The target is a bacterial head-tail adaptor protein.

Target sequence: MDELILLVQEAYSKDDIGQMIPQRTERAVWATLKSVTRAEWSNAGEMGMKPQLVAITPYVNYEGETTVIIGTDTPIEFSVYRTFHSTVDDTMELYLERKVGNDG

Starting antibody Fv, with heavy (HC) and light (LC) chains each numbered sequentially: VH: QVQLVQSGAEVKKPGSSVKVSCKASGGSFKGVAISWVRQAPGQGLEYLGWIMPLSGLTKYNEKFKGRVTITADKSTSTAYMELSSLRSEDTAVYYCARMDMVFYRNYPWDVYWGQGTMVTVSS VL: DVVMTQSPLSLPVTLGQPASISCRSSQNLLLGKHFKMLYWFQQRPGQSPRRLIYKASNRYSGVPDRFSGSGSGTDFTLKISRVEAEDVGVYYCMQSIDIIPTFGQGTKLEIK

Predicted starting complex, target first:
Amino acid sequence: MDELILLVQEAYSKDDIGQMIPQRTERAVWATLKSVTRAEWSNAGEMGMKPQLVAITPYVNYEGETTVIIGTDTPIEFSVYRTFHSTVDDTMELYLERKVGNDG
Amino acid sequence: QVQLVQSGAEVKKPGSSVKVSCKASGGSFKGVAISWVRQAPGQGLEYLGWIMPLSGLTKYNEKFKGRVTITADKSTSTAYMELSSLRSEDTAVYYCARMDMVFYRNYPWDVYWGQGTMVTVSS
Amino acid sequence: DVVMTQSPLSLPVTLGQPASISCRSSQNLLLGKHFKMLYWFQQRPGQSPRRLIYKASNRYSGVPDRFSGSGSGTDFTLKISRVEAEDVGVYYCMQSIDIIPTFGQGTKLEIK
Repeated sequence: MDELILLVQEAYSKDDIGQMIPQRTERAVWATLKSVTRAEWSNAGEMGMKPQLVAITPYVNYEGETTVIIGTDTPIEFSVYRTFHSTVDDTMELYLERKVGNDG
Repeated sequence: QVQLVQSGAEVKKPGSSVKVSCKASGGSFKGVAISWVRQAPGQGLEYLGWIMPLSGLTKYNEKFKGRVTITADKSTSTAYMELSSLRSEDTAVYYCARMDMVFYRNYPWDVYWGQGTMVTVSS
Repeated sequence: DVVMTQSPLSLPVTLGQPASISCRSSQNLLLGKHFKMLYWFQQRPGQSPRRLIYKASNRYSGVPDRFSGSGSGTDFTLKISRVEAEDVGVYYCMQSIDIIPTFGQGTKLEIK
């Protein structure tokens, strides 16, 4: 399934008075999305768990971004926790985990 | 200074095929596709498909899948579109266009069109 | 397929007067919060298409400021504040939210 995804690089820089200012860049690229199977989800808490995704994009499109946003009317943010460069088709596989925090 | 130069006009008979070339000069192919779009006389624009020359990734409009083949030669910076089993309805101007396939929030979406190639299919 | 619908298809305009062209998509063209995947092209008689507007509202370098784009979601508009003789031609919107872009039918602008 081919979709546009947003590759996001988040960093900090200092301003003229030494305060850390967030720097955020967004690029949209085409990717093929694959789900990691839900059969691997555990019992208790499964309603609060999010499926992991793999986004596959041409290698030249990836620049090391650590956050991915997958566009819908309500965009969802993911962290890139693992990458793999497939040399067979020269693609980058981005392994994604939804950014969902637990309080406490 | 990006330029796209297409091959010359062609007259073809029904049932044959045509291969149109598109030579790109200036600029990198990083994050870029060469697209093919046609326009029948007096009609609108119709997208055929595209290729990303560096990766070889190719996508086709389903309407033309099976009849259209898009290829690229990186060493000559040239893309090709071949349309087979020609019909009179395929008479059109065929354009190539260099289009960004990476979209930046704060930069223009780059697009450059070739001059067009008239393909006439008649018996 | 994302269907792009333009209106009007024919637009006769008096020289010096404003013109407005509507483009509607069958799907929302907003990617994330900031990427409006909608573009406008101008095709003068006998010429290749020319880029006018990217991301719904941004003019390309060299495009006169009498051209402006607006809209969001599924409804978009191209406006020409004062039509000049050189503006005669066909105007197309195009979406790039889908892996194969699609064009509107075109709006033919003529001086009456």

All structures were computed, and every outcome came from a predicted interface score rather than a measurement.

## Variant 1: LC L31I

LC L31, in CDR-L1, lay against target L4 and L6. With isoleucine there, the score was essentially unchanged, and the starting design remained the parent. Isoleucine kept both contacts and LC M37 settled against target L4, suggesting that this hydrophobic patch tolerated a similarly sized aliphatic group.

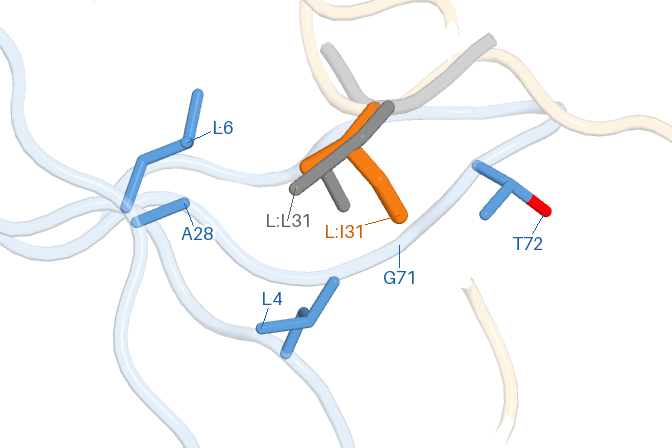
LC L31I near target L4 and L6, with the old side chain gray, the new one orange and target residues blue. Each close-up shows one of several predicted models, with close polar atoms joined by dashes; the text counts only contacts that most of the models share.

## Variant 2: HC M101V and LC F35R

HC M101 rested on target W30, and LC F35 on target L6, E26 and A28. The variant was predicted to bind far more weakly and had no reliable pose. Putting a charge beside target L6 may have been costly, although the shorter HC side chain could also have contributed.

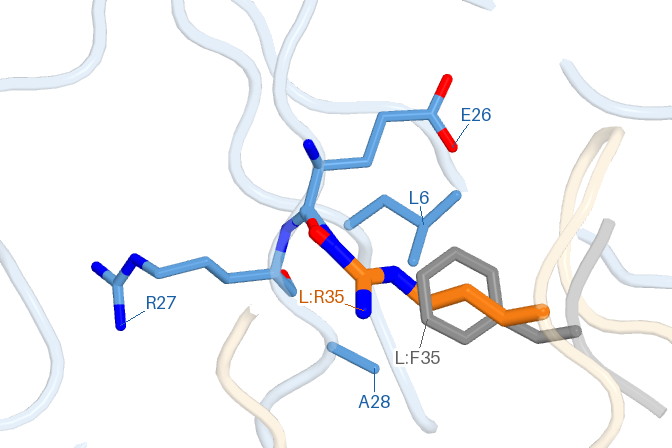
LC F35R beside target L6, E26, R27 and A28.

## Variant 3: HC Y104R/Y107K and LC M37P

HC Y104 leaned on target R27, HC Y107 had no consistent partner, and LC M37 grazed target L4. The score held level, so the parent stayed. HC R104 formed a salt bridge with target E63 but also lay against the like-charged target R27, perhaps offsetting the gain. Neither of the other new residues made steady contact.

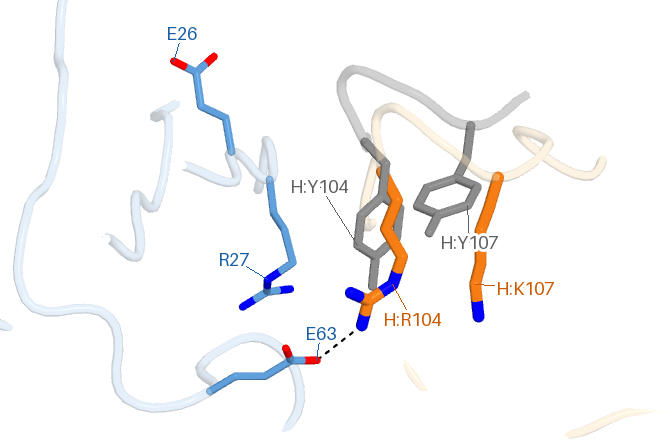
HC Y104R/Y107K with target E26, R27 and E63.

## Variant 4: HC S55W/V102L/F103Y

HC S55 touched target P58, and HC V102 met target R27 and V29. HC F103 covered target L4 and A28, making a backbone-to-backbone hydrogen bond with the latter. The modelled interface deteriorated, leaving the placement uncertain. All three substitutions added bulk, so crowding was plausible.

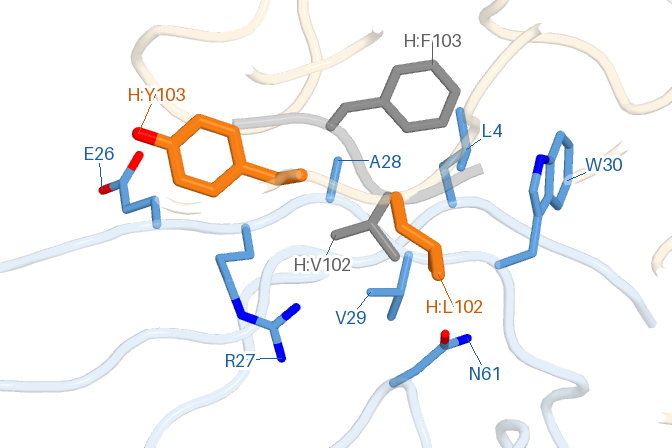
HC V102L/F103Y among target L4, R27, A28 and V29.

## Variant 5: HC V102L

This substitution alone lengthened the CDR-H3 valine that sat on target R27 and V29. The variant was far inferior by the score, with no dependable pose. The site probably lacked room for leucine, though the contacts did not explain why variant 4 suffered less.

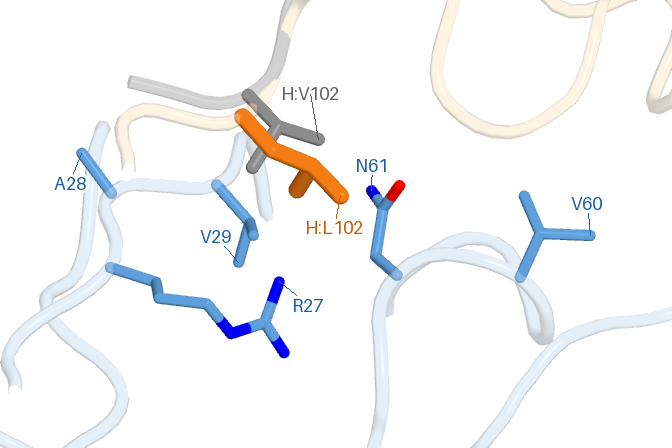
HC V102L near target R27, V29 and N61.

## Variant 6: HC F103N and LC I97V

HC F103 lay over target L4 and A28, while LC I97 brushed target L4 and W30. Predicted binding was much weaker, and no clear pose emerged. Exchanging a large hydrophobic ring for a small amide was the likelier cause, but neither substitution was tested alone.

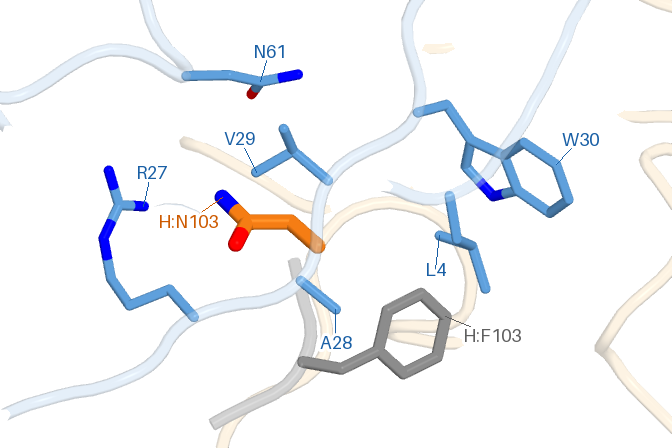
HC F103N, overlaid on the parent's pose, near target L4, A28 and W30.

## Variant 7: LC L31N

Asparagine replaced the leucine facing target L4 and L6. This variant was inferior by the score and could not be placed reliably. Asparagine is close to leucine in size but polar, so the contrast with isoleucine suggested a need for hydrophobic surface here.

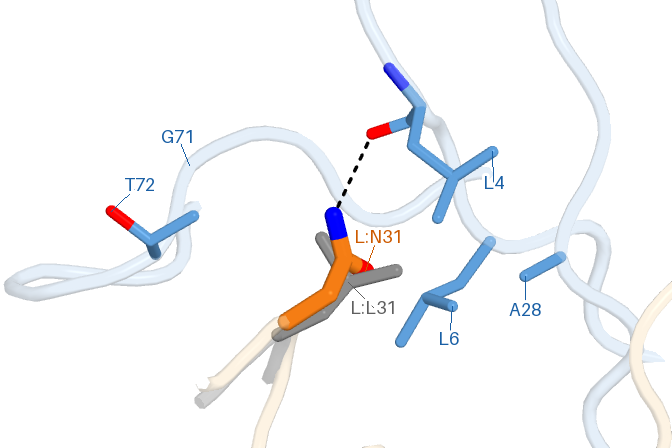
LC L31N beside target L4 and L6.

## Variant 8: LC F35I

LC F35 had spread its ring across target L6, E26 and A28. With isoleucine, the antibody was predicted to bind more weakly, and its pose was uncertain. Hydrophobicity alone seemed insufficient: a branched side chain probably could not cover these strand residues as a flat ring did.

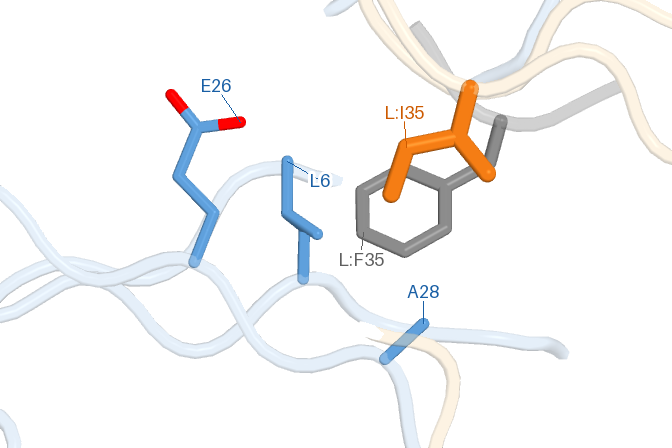
LC F35I with target L6, E26 and A28.

## Variant 9: LC F35K/S96V

LC F35 contacted target L6, E26 and A28, whereas LC S96 only skimmed target L4 and W30. The modelled interface deteriorated sharply, leaving no trustworthy contacts to inspect. As in variant 2, trading the ring for a charge was a plausible cause, though the accompanying substitution could have mattered.

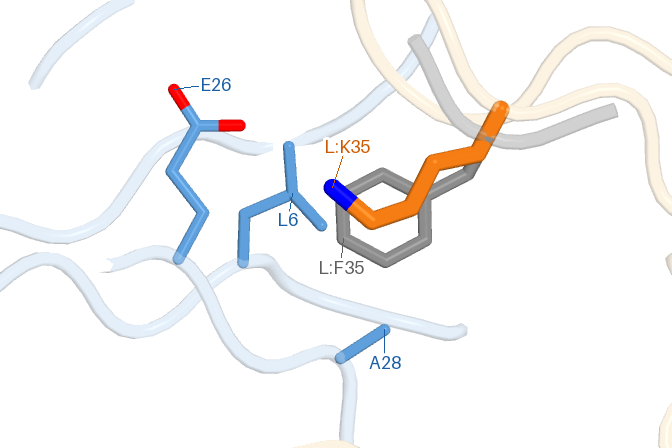
LC F35K, overlaid on the parent's pose, near target L6, E26 and A28.

## Variant 10: LC H34R

LC H34 made only glancing contact with target E26. Arginine scored about the same and was not kept. Both LC R34 and HC R105 formed salt bridges with target E26, LC N28 rested on target D73, and LC G32 gained a backbone hydrogen bond with target G71. Such polar contacts may barely repay the cost of displacing water.

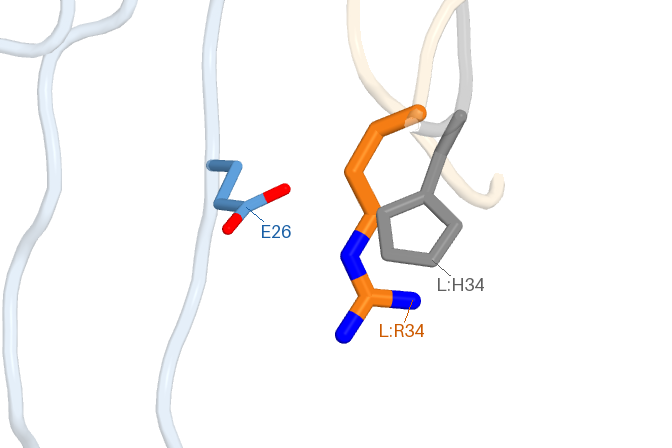
LC H34R beside target E26.

## Variant 11: LC F35Y

This substitution added a hydroxyl to the ring lying on target L6, E26 and A28. The variant was predicted to bind more tightly and became the parent. Tyrosine stayed against target L6 and hydrogen-bonded to the backbone of target E26, which probably helped anchor the ring.

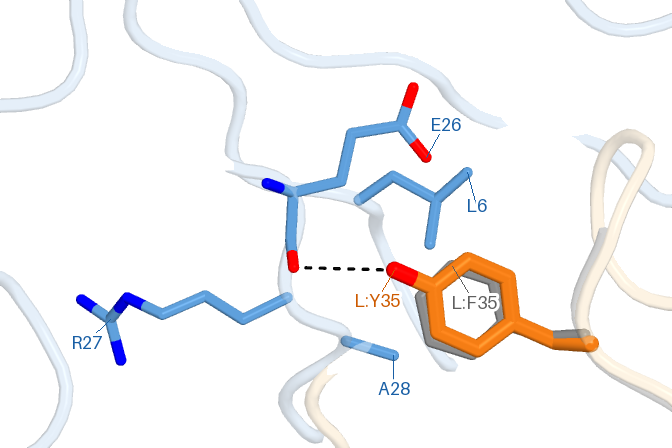
LC F35Y among target L6, E26, R27 and A28.

## Variant 12: HC M101F and LC Y35K

In the new parent, HC M101 lightly touched target A28, V29 and W30, while LC Y35 engaged target L6 and the E26 backbone. The pair proved far inferior by the score, with no settled pose. Loss of the LC ring again offered an explanation, although added bulk at HC 101 could not be excluded.

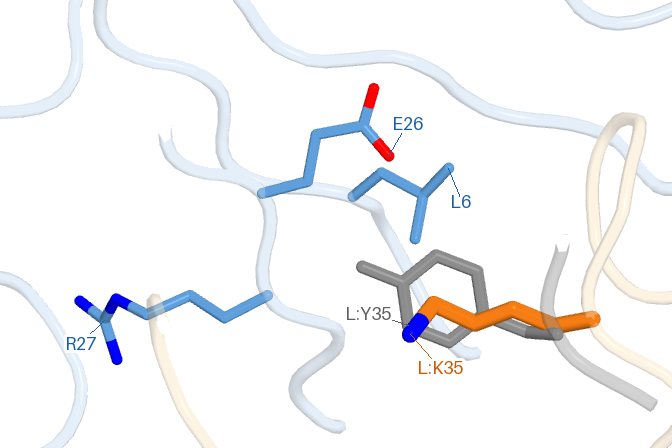
LC Y35K, overlaid on the parent's pose, near target L6, E26 and R27.

## Variant 13: LC L31W

Tryptophan took the place of the leucine on target L4 and L6. Predicted binding weakened greatly, and the model found no convincing placement. Together with the isoleucine and asparagine results, this suggested a hydrophobic site with a size limit.

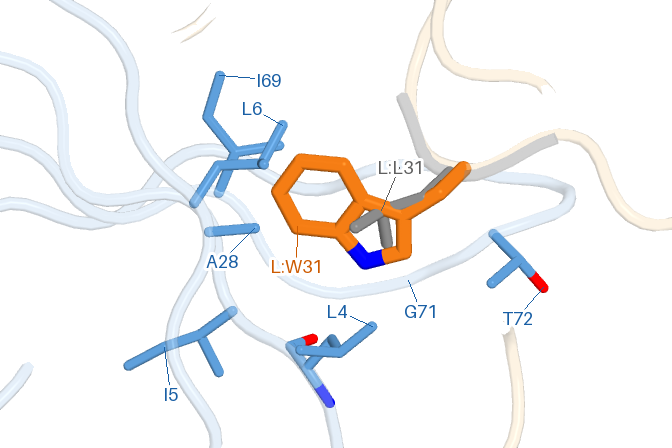
LC L31W, overlaid on the parent's pose, among target L4, I5, L6 and I69.

## Variant 14: HC G31N

HC G31, in CDR-H1, just reached target N61. With asparagine, the modelled interface deteriorated severely and the pose became uncertain. So light a contact did not explain the loss; the loop may have needed glycine's small size or backbone freedom.

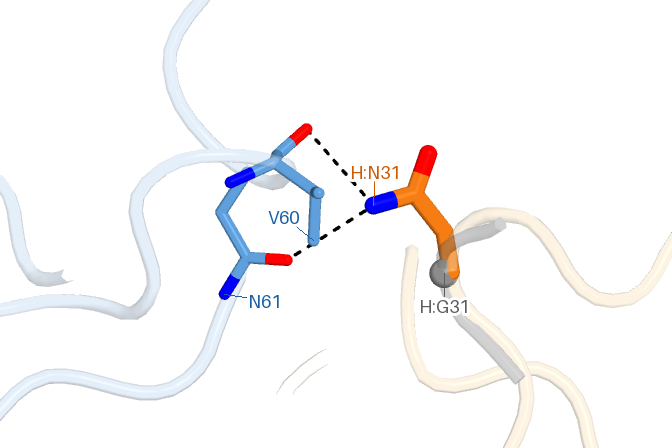
HC G31N beside target V60 and N61.

## Variant 15: HC K30W/M52S

HC K30 formed a salt bridge with target E63, and HC M52 grazed target N61. The variant was predicted to bind far more weakly and lacked a reliable pose. Tryptophan could not preserve the charge pair, which may have mattered, but its effect was not separated from serine's.

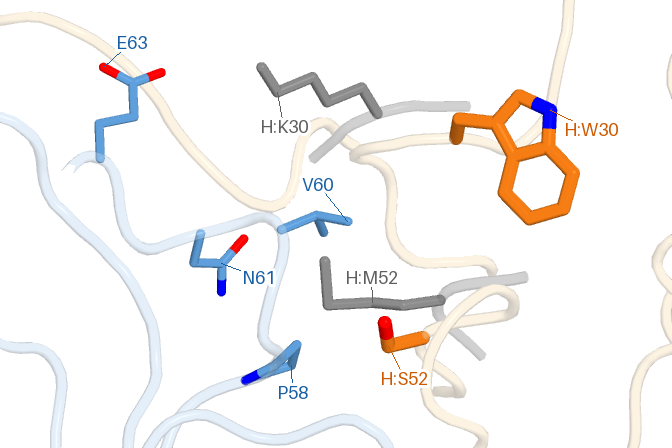
HC K30W/M52S with target P58, V60, N61 and E63.

## Variant 16: HC M52E/Y104R

HC M52 sat at the edge of target N61, and HC Y104 lay on target R27. The modelled interface improved, and both substitutions were carried forward. HC E52 hydrogen-bonded to target N61, while HC R104 bridged to target E63 despite remaining against target R27. HC M101 also closed onto target W30, and LC Y35 onto target A28. Since Y104R had appeared in the neutral variant 3, the glutamate or the pairing may have been responsible, but neither was isolated.

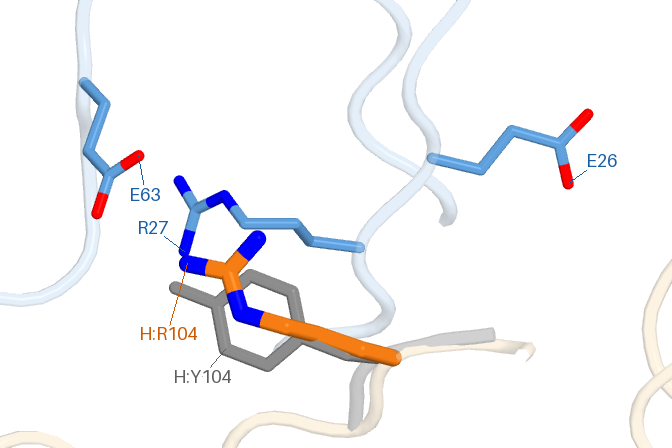
HC Y104R near target E26, R27 and E63.

## Variant 17: LC L30T/Y35F/D98S

LC L30 brushed target T72, and LC D98 brushed target W30. LC Y35 covered target L6 and A28 and bonded to the E26 backbone. The variant was superior by the score and became the parent.

LC F35 gave up the hydrogen bond but lay across target L6, E26, R27 and A28, while LC T30 and S98 remained marginal contacts. HC V102 reached target N61, and HC R105 gained a backbone hydrogen bond with target E26, though it neared the like-charged target R24. Given variant 11, the hydroxyl's value may have depended on its surroundings, or the other substitutions may have outweighed its loss.

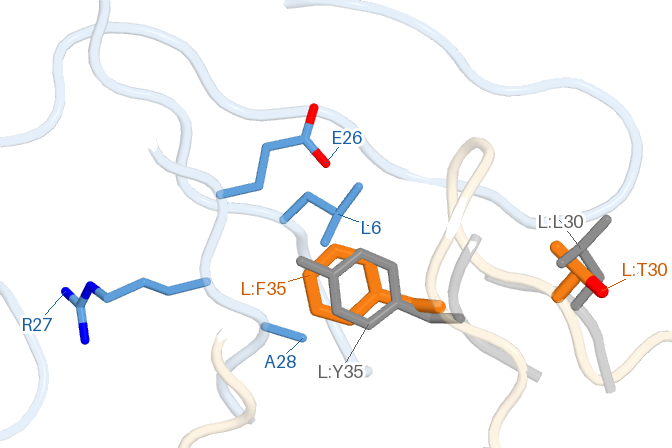
LC L30T/Y35F with target L6, E26, R27 and A28.

## Variant 18: HC G31Q/L57F/V102L

HC G31 skimmed target N61, HC L57 rested on target P58, and HC V102 met target R27, V29 and N61. The variant was far inferior by the score. HC Q31 and F57 had no steady partners, and HC L102 made only faint contacts. HC E52 also lost its bond to target N61, and HC S55 left target P58. Added bulk probably displaced the loops, consistent with variants 5 and 14.

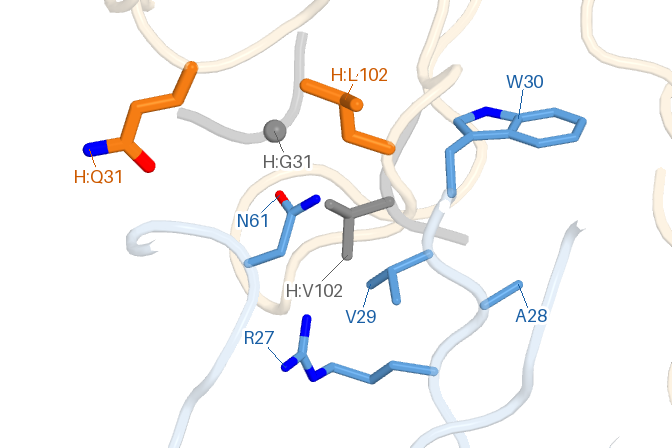
HC G31Q/V102L near target R27, V29, W30 and N61.

## The final design and what the predictions favor

Variant 17 was the best overall and was predicted to bind far more tightly than the start. It carried HC M52E/Y104R and LC L30T/D98S, with LC 35 back at phenylalanine.

Final sequences: VH: QVQLVQSGAEVKKPGSSVKVSCKASGGSFKGVAISWVRQAPGQGLEYLGWIEPLSGLTKYNEKFKGRVTITADKSTSTAYMELSSLRSEDTAVYYCARMDMVFRRNYPWDVYWGQGTMVTVSS VL: DVVMTQSPLSLPVTLGQPASISCRSSQNLTLGKHFKMLYWFQQRPGQSPRRLIYKASNRYSGVPDRFSGSGSGTDFTLKISRVEAEDVGVYYCMQSISIIPTFGQGTKLEIK

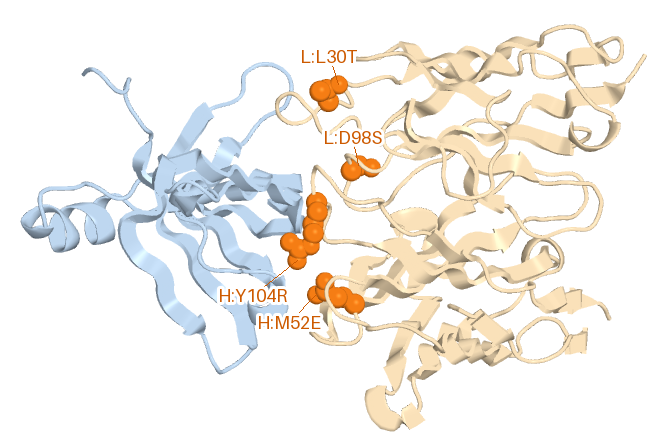
The whole final complex, with the target pale blue, the binder pale orange and side chains that differ from the start as orange spheres.

The predictions favor hydrophobic cover over the target's strands: a medium aliphatic residue at LC 31 for target L4 and L6, phenylalanine or tyrosine at LC 35, and compact valine at HC 102. HC F103 supplied both a ring and a backbone bond to target A28.

Around this core, the favored design paired HC K30 and R104 with target E63, HC E52 with target N61, HC K59 with target D2, and HC R105 with target E26. HC S55 and L57 covered target P58, and LC I99 met target W30. These contacts were not tested individually, and extra salt bridges did not always help.

The predictions argue against extra bulk at HC 31 or HC 102, polar or oversized residues at LC 31, and loss of the ring at LC 35 or, less certainly, HC 103.